User: How does this nanobody sit on its target, a DksA/TraR C4-type zinc finger domain-containing protein from a marine metagenome?

Target: MNETKLASFRAKLEEIRFSIVGEVQEKYKSKKDNLNEPVADIAEDAVQSYDRQLMMGLGEQELRKLRLVEEAITKVDDGQYGVCLECERLIPEERLTVIPFASHCVDCLESIEKKNTGV

Starting nanobody: EVQLVESGGGLVQTGDSLRLSCAASGSLSDVNSMAWFRQAPGKQRELVARVYGSGRTFYADFAKVRFTISRDTAKQTVYLQMSSLRPEDTAVYYCAVKLLLAKYWGQGTQVTVSS

Predicted structure:
Amino acid sequence: MNETKLASFRAKLEEIRFSIVGEVQEKYKSKKDNLNEPVADIAEDAVQSYDRQLMMGLGEQELRKLRLVEEAITKVDDGQYGVCLECERLIPEERLTVIPFASHCVDCLESIEKKNTGV
Amino acid sequence: EVQLVESGGGLVQTGDSLRLSCAASGSLSDVNSMAWFRQAPGKQRELVARVYGSGRTFYADFAKVRFTISRDTAKQTVYLQMSSLRPEDTAVYYCAVKLLLAKYWGQGTQVTVSS
């Protein structure tokens, strides 16, 4: 993969990371700003606790995606981006175009899924 | 909150081996990767080796044959086994841990290899 394509994939990964991390930060910041009025009761603590729990609950699938995105960015820095975790072959660029944080080629992903479904 | 403590450095001779350890003094959750970096005097810090959350490892070219990274998840510790040390390996070696939303660095351990 040439440096230009690698930089493009890194930019996509950083954009996805920002959409996840920035969204969480903006929700948290927005709630904090709305609570800058003095409210001296238990309701304020309950609202902040609920908002944190809601962001954590809404973030479970996003946290999973963020883990994959962070690992992919680290691999770009290490020169390992696009290497399948299972077979060590290159993941096709067309797959990385659709899923920039993909960690497996299609063949290995199918093999792993068959193992998980075969009891 | 989390502190990383490197150990195992020291003064050794060309051809010797050393084992560096890096232990976390706090609770780690969601470890994305653990790595060793080094910085020689007057040079930029450079990656030596990394172990990803998947268990896969990566080594810089100079380390591929001579160094081995490993981790003990139960002890929250990462190791660097260094063999066939050379004077050009002289550097401060740093442990790095990347969590999901945070990155921590150790204070470093000096490795000096004399000819």
């Amino acid at each position: 993969m040439n440096e230009t394509k690698l930089a493009s994939f890194r930019a996509k990964l950083e954009e996805i990371r920002f959409s996840i991390v920035g969204e969480v930060q903006e929700k948290y910041k927005s709630k904090k700003d709305n609570l800058n009025e003095p409210v001296a009761d238990i309701a304020e603590d309950a609202v902040q606790s609920y908002d944190r729990q809601l962001m954590m609950g809404l973030g479970e699938q996003e946290l999973r995606k963020l883990r994959l995105v962070e690992e992919a960015i680290t691999k770009v820095d290490d020169g390992q981006y696009g290497v399948c975790l299972e077979c060590e072959r290159l993941i096709p660029e067309e797959r990385l175009t659709v899923i920039p944080f993909a960690s497996h080629c299609v063949d290995c992903l199918e093999s792993i899924e068959k193992k998980n479904t075969g009891v | 909150e989390v502190q990383l403590v490197e150990s195992g450095g020291g003064l050794v001779q060309t051809g010797d081996s050393l084992r560096l350890s890096c232990a976390a003094s706090g609770s780690l959750s969601d470890v994305n990767s653990m790595a060793w970096f080094r910085q020689a005097p007057g040079k930029q810090r450079e990656l030596v080796a990394r172990v990803y959350g998947s268990g896969r490892t990566f080594y810089a070219d100079f380390a591929k044959v001579r160094f081995t990274i490993s981790r003990d998840t139960a002890k929250q510790t990462v190791y660097l086994q260094m063999s066939s040390l050379r004077p050009e390996d002289t550097a401060v070696y740093y442990c790095a841990v990347k969590l999901l939303l945070a990155k921590y660095w150790g204070q470093g351990t000096q490795v000096t290899v004399s000819s």

Advisor: It lies mainly along a helix. Binder D30, K98, R50 and R56 form salt bridges with target R67, E70, D78 and E88, respectively. Binder Y52 and F58 sit by target D78, while binder L100 rests against target L66 and R67. All structures and binding effects here are a model's predictions, not measurements.

User: Is complex formation favoured or disfavoured by changing the binder's D to W at position 30, S to Q at 33 and R to F at 56?

Advisor: Neither; predicted formation is about the same. W30 trades a salt bridge for packing on target M55, and Q33 replaces binder K98 in hydrogen bonding to target T74. F56 still touches target L85 and E88, without the polar bonds. Gains may offset losses, and the parent sequence stays.

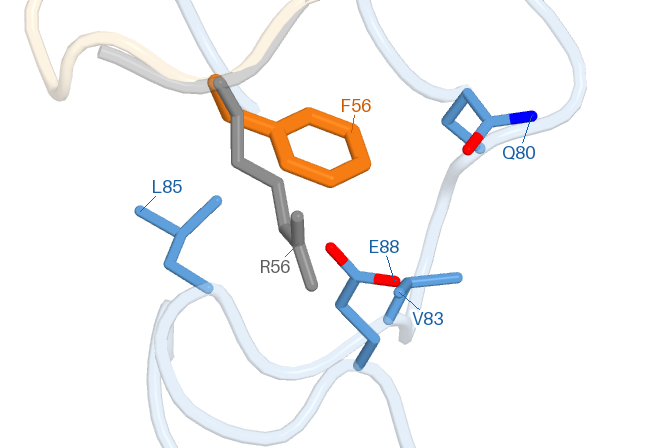
R to F at position 56 near target L85 and E88, with the old side chain gray, the new orange and the target blue. In every panel, a dashed line is a polar contact in that particular model; the discussion ignores those that don't recur across predictions.

User: Should I expect N to W at position 32, K to A at 98 and L to V at 100 to leave binding intact, or change it?

Advisor: Expect a large change for the worse. The mutant has no reliable pose. Losing the salt bridge to target E70 may contribute, but the substitutions cannot be separated.

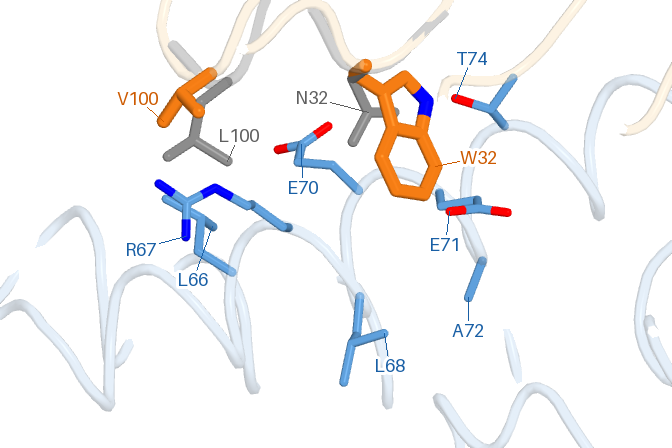
L to V at position 100 and N to W at 32, overlaid on the parent pose near target L66 and R67.

User: Estimate whether S to G at position 54, F to L at 58 and L to G at 100 improve, impair or maintain binding.

Advisor: They likely impair it severely. No dependable complex emerges, perhaps because G100 has no side chain to cover target L66 and R67.

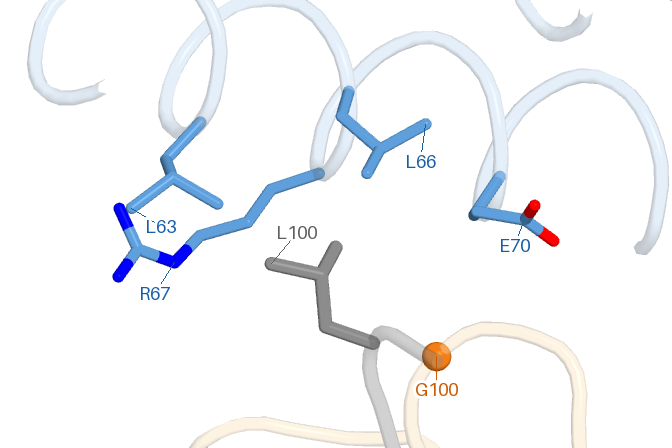
L to G at position 100, overlaid on the parent pose near target L66 and R67.

User: Is complex formation favoured by S to W at position 54, R to M at 56 and F to E at 58?

Advisor: It is predicted to be strongly disfavoured. Placement becomes uncertain, though E58 would plausibly repel target D78, where the phenylalanine rests in the parent.

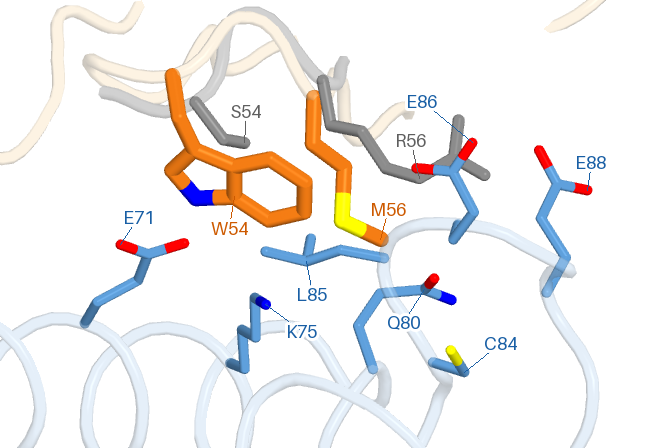
R to M at position 56 and S to W at 54, overlaid on the parent pose near target L85 and E88.

User: Should I expect R to Y at position 50, R to I at 56 and K to Y at 98 to change binding?

Advisor: Yes, expect it to be much worse. Target D78, E88 and E70 all lose their positive partners, which may explain the lack of a credible pose.

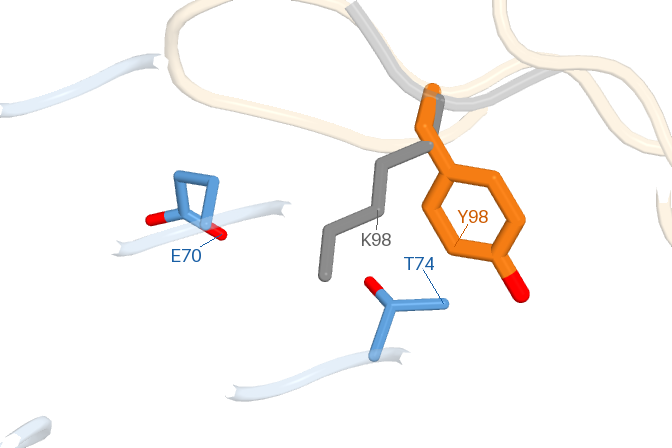
K to Y at position 98, overlaid on the parent pose near target E70 and T74.

User: Estimate how R to G at position 50, Y to F at 52 and F to L at 58 affect binding.

Advisor: They likely impair it greatly, leaving the pose unresolved. All three original residues contact target D78, so removing its salt bridge and hydrogen bond is a plausible cause.

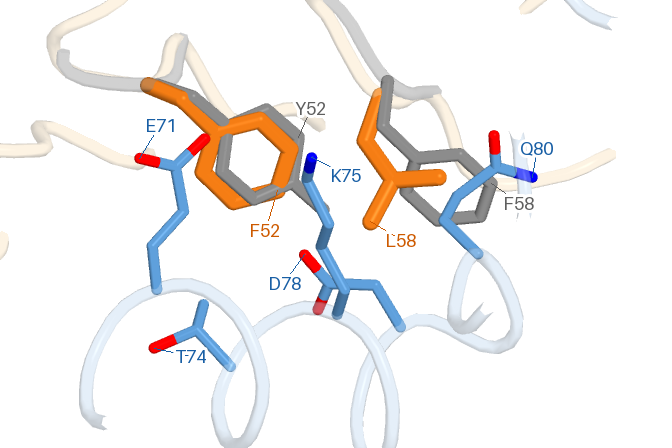
Y to F at position 52 and F to L at 58, overlaid on the parent pose near target D78.

User: Do S to I at position 54, R to S at 56 and L to I at 100 favour or disfavour the complex?

Advisor: Neither, by prediction. I54 and S56 keep contact with target L85, and I100 adds target M55. The bridge to target E88 disappears, suggesting it is dispensable here. The parent sequence is unchanged.

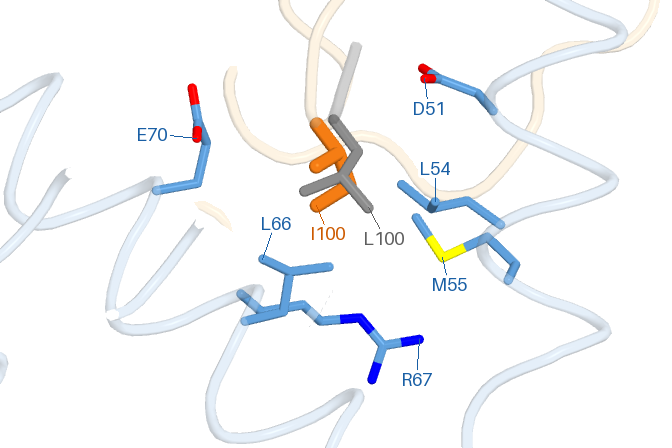
L to I at position 100 near target M55, L66 and R67.

User: Would N to I at position 32, Y to R at 52 and S to D at 54 leave binding intact, or change it?

Advisor: They are expected to change it for the better. In a shifted pose, I32 exchanges a hydrogen bond for packing against target R67 and E70, probably along their hydrocarbon stems. R52 hydrogen bonds to target Q80 instead of D78, while D54 only grazes target L85. This mutant becomes the parent sequence.

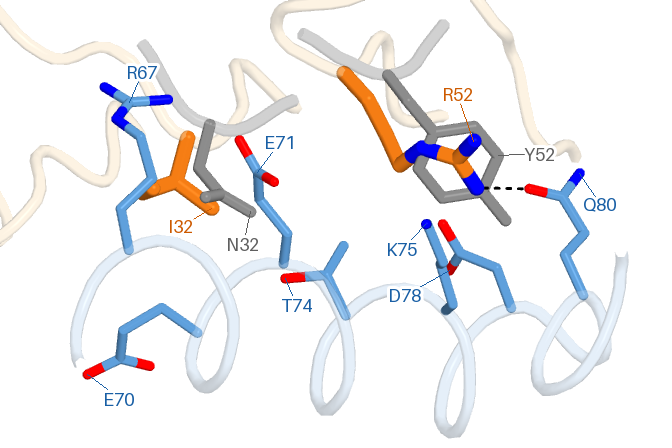
Y to R at position 52 and N to I at 32 near target R67, E70 and Q80.

User: Estimate the effect of D to W at position 30, R to D at 52 and L to M at 100.

Advisor: They likely impair binding. W30 and M100 reach target M55 as the pose moves, but D52 loses hold of target T74, K75 and Q80, and the bridges to target R67 and E88 break. Aspartate may be ill suited so near target D78.

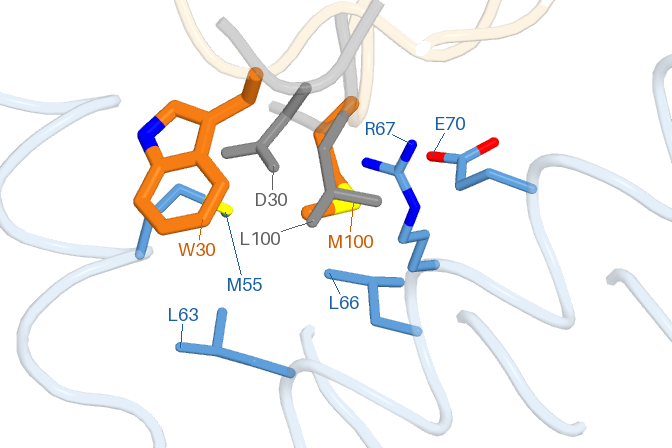
L to M at position 100 and D to W at 30 near target M55, L63 and R67.

User: Is complex formation favoured or disfavoured by D to Y at position 30, S to Y at 33 and A to F at 102?

Advisor: Favoured, as modelled. The pose adjusts, and Y30 gives up the bridge to target R67 to lie against M55 and L63. Y33 gains target T74, and F102 covers target V47, Y50 and D51, where alanine hardly reaches. The rings probably bury more surface together, and all three join the parent sequence.

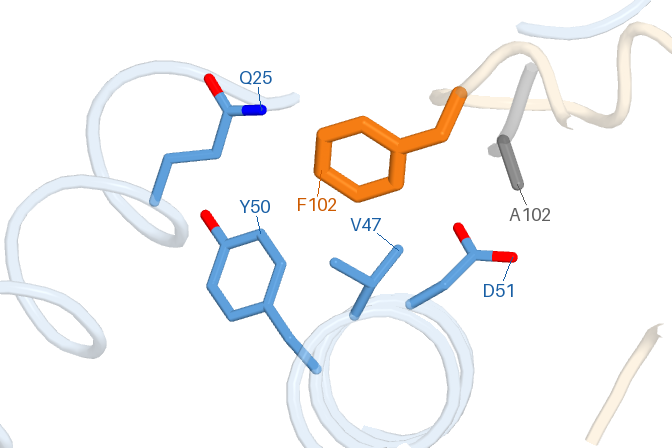
A to F at position 102 near target V47, Y50 and D51.

User: Should I expect R to T at position 52, F to N at 58 and L to F at 100 to leave binding intact?

Advisor: No, expect it to worsen. T52 loses arginine's salt bridge with target D78, present in the current parent, and its hydrogen bond to target Q80. N58 bonds to target D78 and F100 adds target D51 and L63, apparently without compensating.

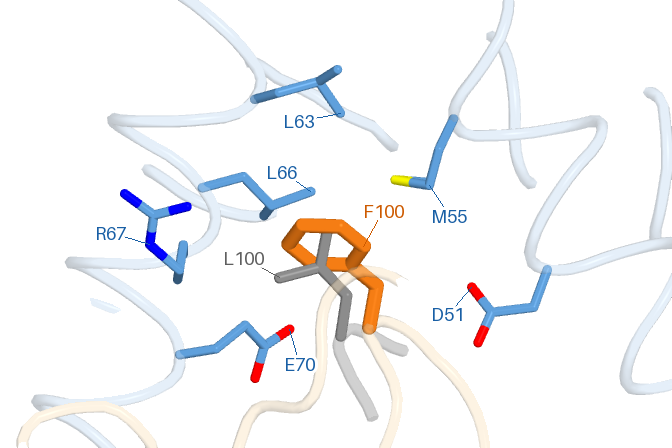
L to F at position 100 near target D51, M55 and L63.

User: Estimate whether R to I at position 50, R to Y at 52 and F to L at 58 improve, impair or maintain binding.

Advisor: They likely impair it sharply, with no trustworthy pose. The starting design accommodates Y52, so suspicion falls on losing R50 and F58 beside target D78.

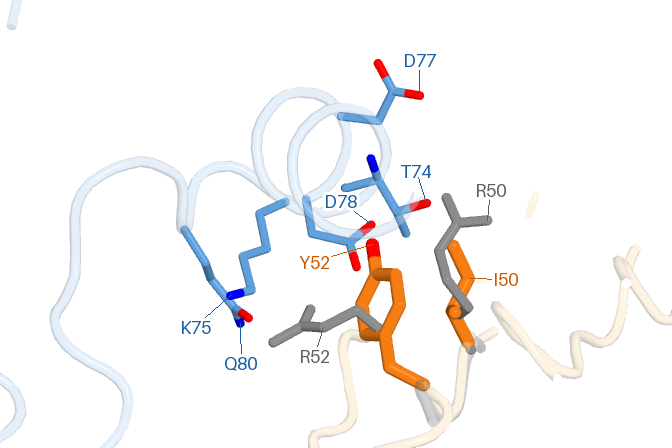
R to Y at position 52 and R to I at 50, overlaid on the parent pose near target T74 and D78.

User: Do D to Y at position 54, R to S at 56 and Y to L at 104 favour or disfavour the complex?

Advisor: They are predicted to disfavour it. Y54 gains target R67, L68 and E71, but S56 drops the bonds to target L85 and E88, and L104 loses packing on target V47 and Q48. An earlier mutant tolerates S56, so it may not be the cause.

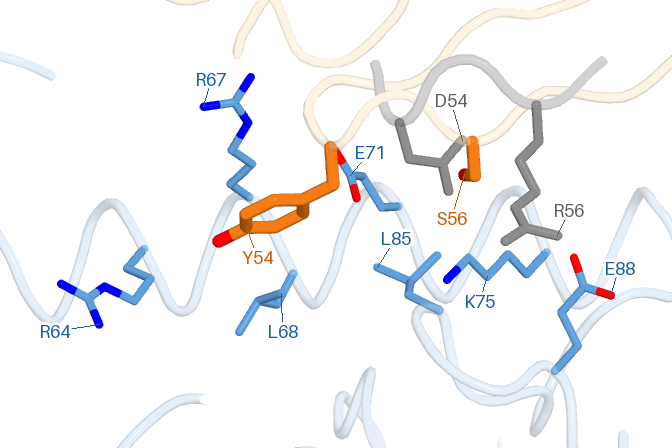
D to Y at position 54 and R to S at 56 near target E71, L85 and E88.

User: Should I expect V to L at position 31, G to S at 53 and L to I at 101 to change binding?

Advisor: Yes, expect it to improve. S53 adds a hydrogen bond to target E71. I101 keeps target L54 and exchanges V21 and D51 for R17, Q25, L66 and E70, perhaps because its branching fits better. L31 merely brushes the target. All three enter the parent sequence.

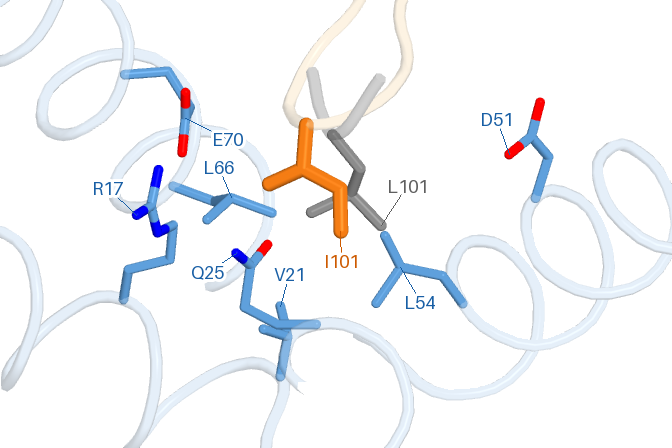
L to I at position 101 near target R17, Q25, L54 and L66.

User: Estimate how Y to Q at position 30, R to Y at 50 and S to Y at 53 affect binding.

Advisor: They likely impair it badly. With no convincing pose the cause is unclear, but R50's bridge to target D78 is removed, and Y53 might crowd target E71.

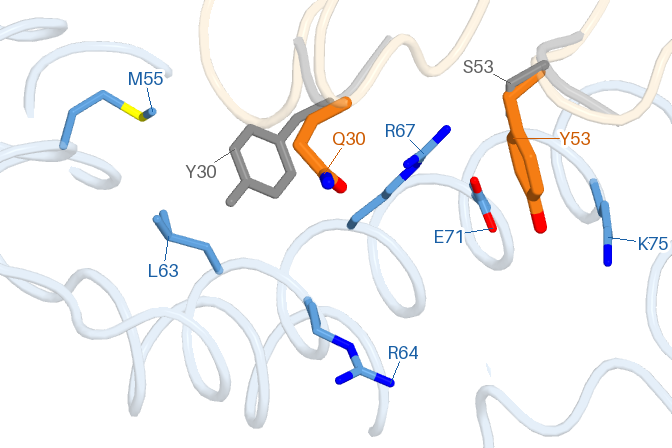
Y to Q at position 30 and S to Y at 53, overlaid on the parent pose near target M55 and E71.

User: Is complex formation favoured by I to P at position 32, L to F at 100 and I to L at 101?

Advisor: It is heavily disfavoured in the prediction. P32 loses packing on target R67, E70 and E71, and F100 leaves target R67. L101 returns to target V21, and the shifted pose takes binder F102 off target D51 and L54. Proline may also distort CDR1.

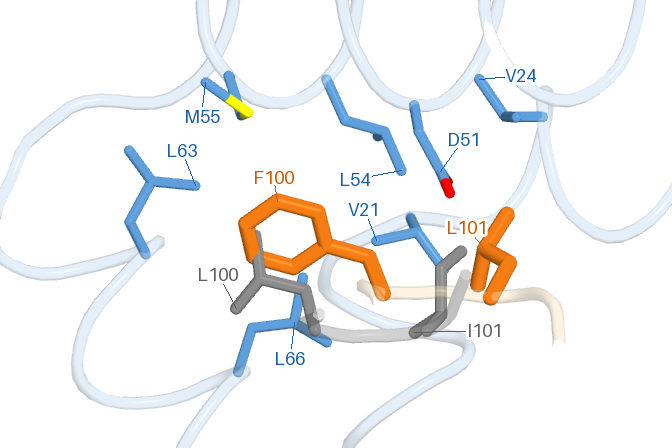
I to L at position 101 and L to F at 100 near target V21, L54 and M55.

User: Would Y to W at position 30, L to E at 31 and R to H at 56 leave binding intact, or change it?

Advisor: They are expected to leave it intact. W30 adds target E60 and R64, and E31's backbone bonds to target R67, possibly balancing the bonds to target L85 and E88 lost with H56. The parent sequence stays.

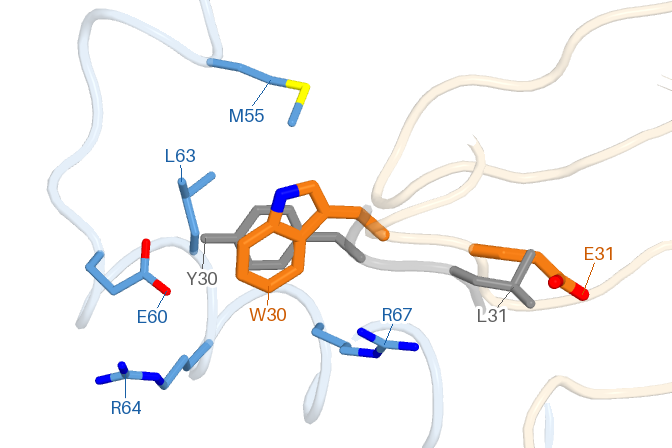
Y to W at position 30 and L to E at 31 near target E60, R64 and R67.

User: Which design is best overall?

Advisor: The one carrying Y30, L31, I32, Y33, R52, S53, D54, I101 and F102. It is predicted to bind far better than the start, with a confidently modelled interface.

Its sequence: EVQLVESGGGLVQTGDSLRLSCAASGSLSYLIYMAWFRQAPGKQRELVARVRSDGRTFYADFAKVRFTISRDTAKQTVYLQMSSLRPEDTAVYYCAVKLLIFKYWGQGTQVTVSS

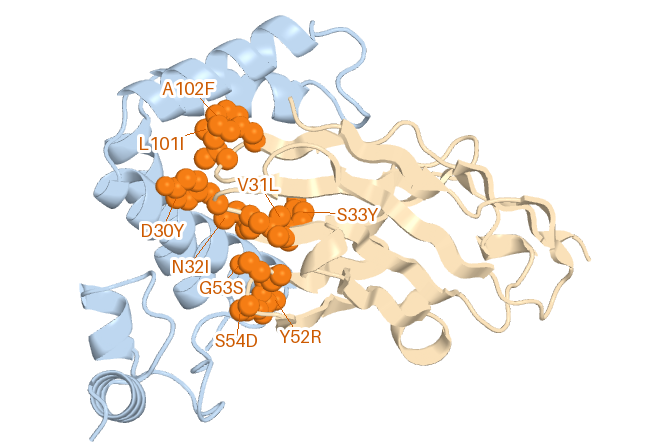
The final complex, with the target pale blue, the binder pale orange and substituted side chains as orange spheres.

User: What does this target want from a binder?

Advisor: The predictions favour binder R50, R52 and F58 around target D78, binder K98 opposite target E70, and a small hydrogen-bonding residue at 53 for target E71. They also favour broad packing: aromatics at binder positions 30, 33 and 102, isoleucine at 32 and 101, and leucine or isoleucine at 100 against target M55, L66 and R67. Binder position 56 is more forgiving.

They argue against replacing binder R50, F58 or K98, shrinking 100, or placing proline at 32 or a short polar residue at 52. Because every mutant combines substitutions, each single-position preference remains an inference.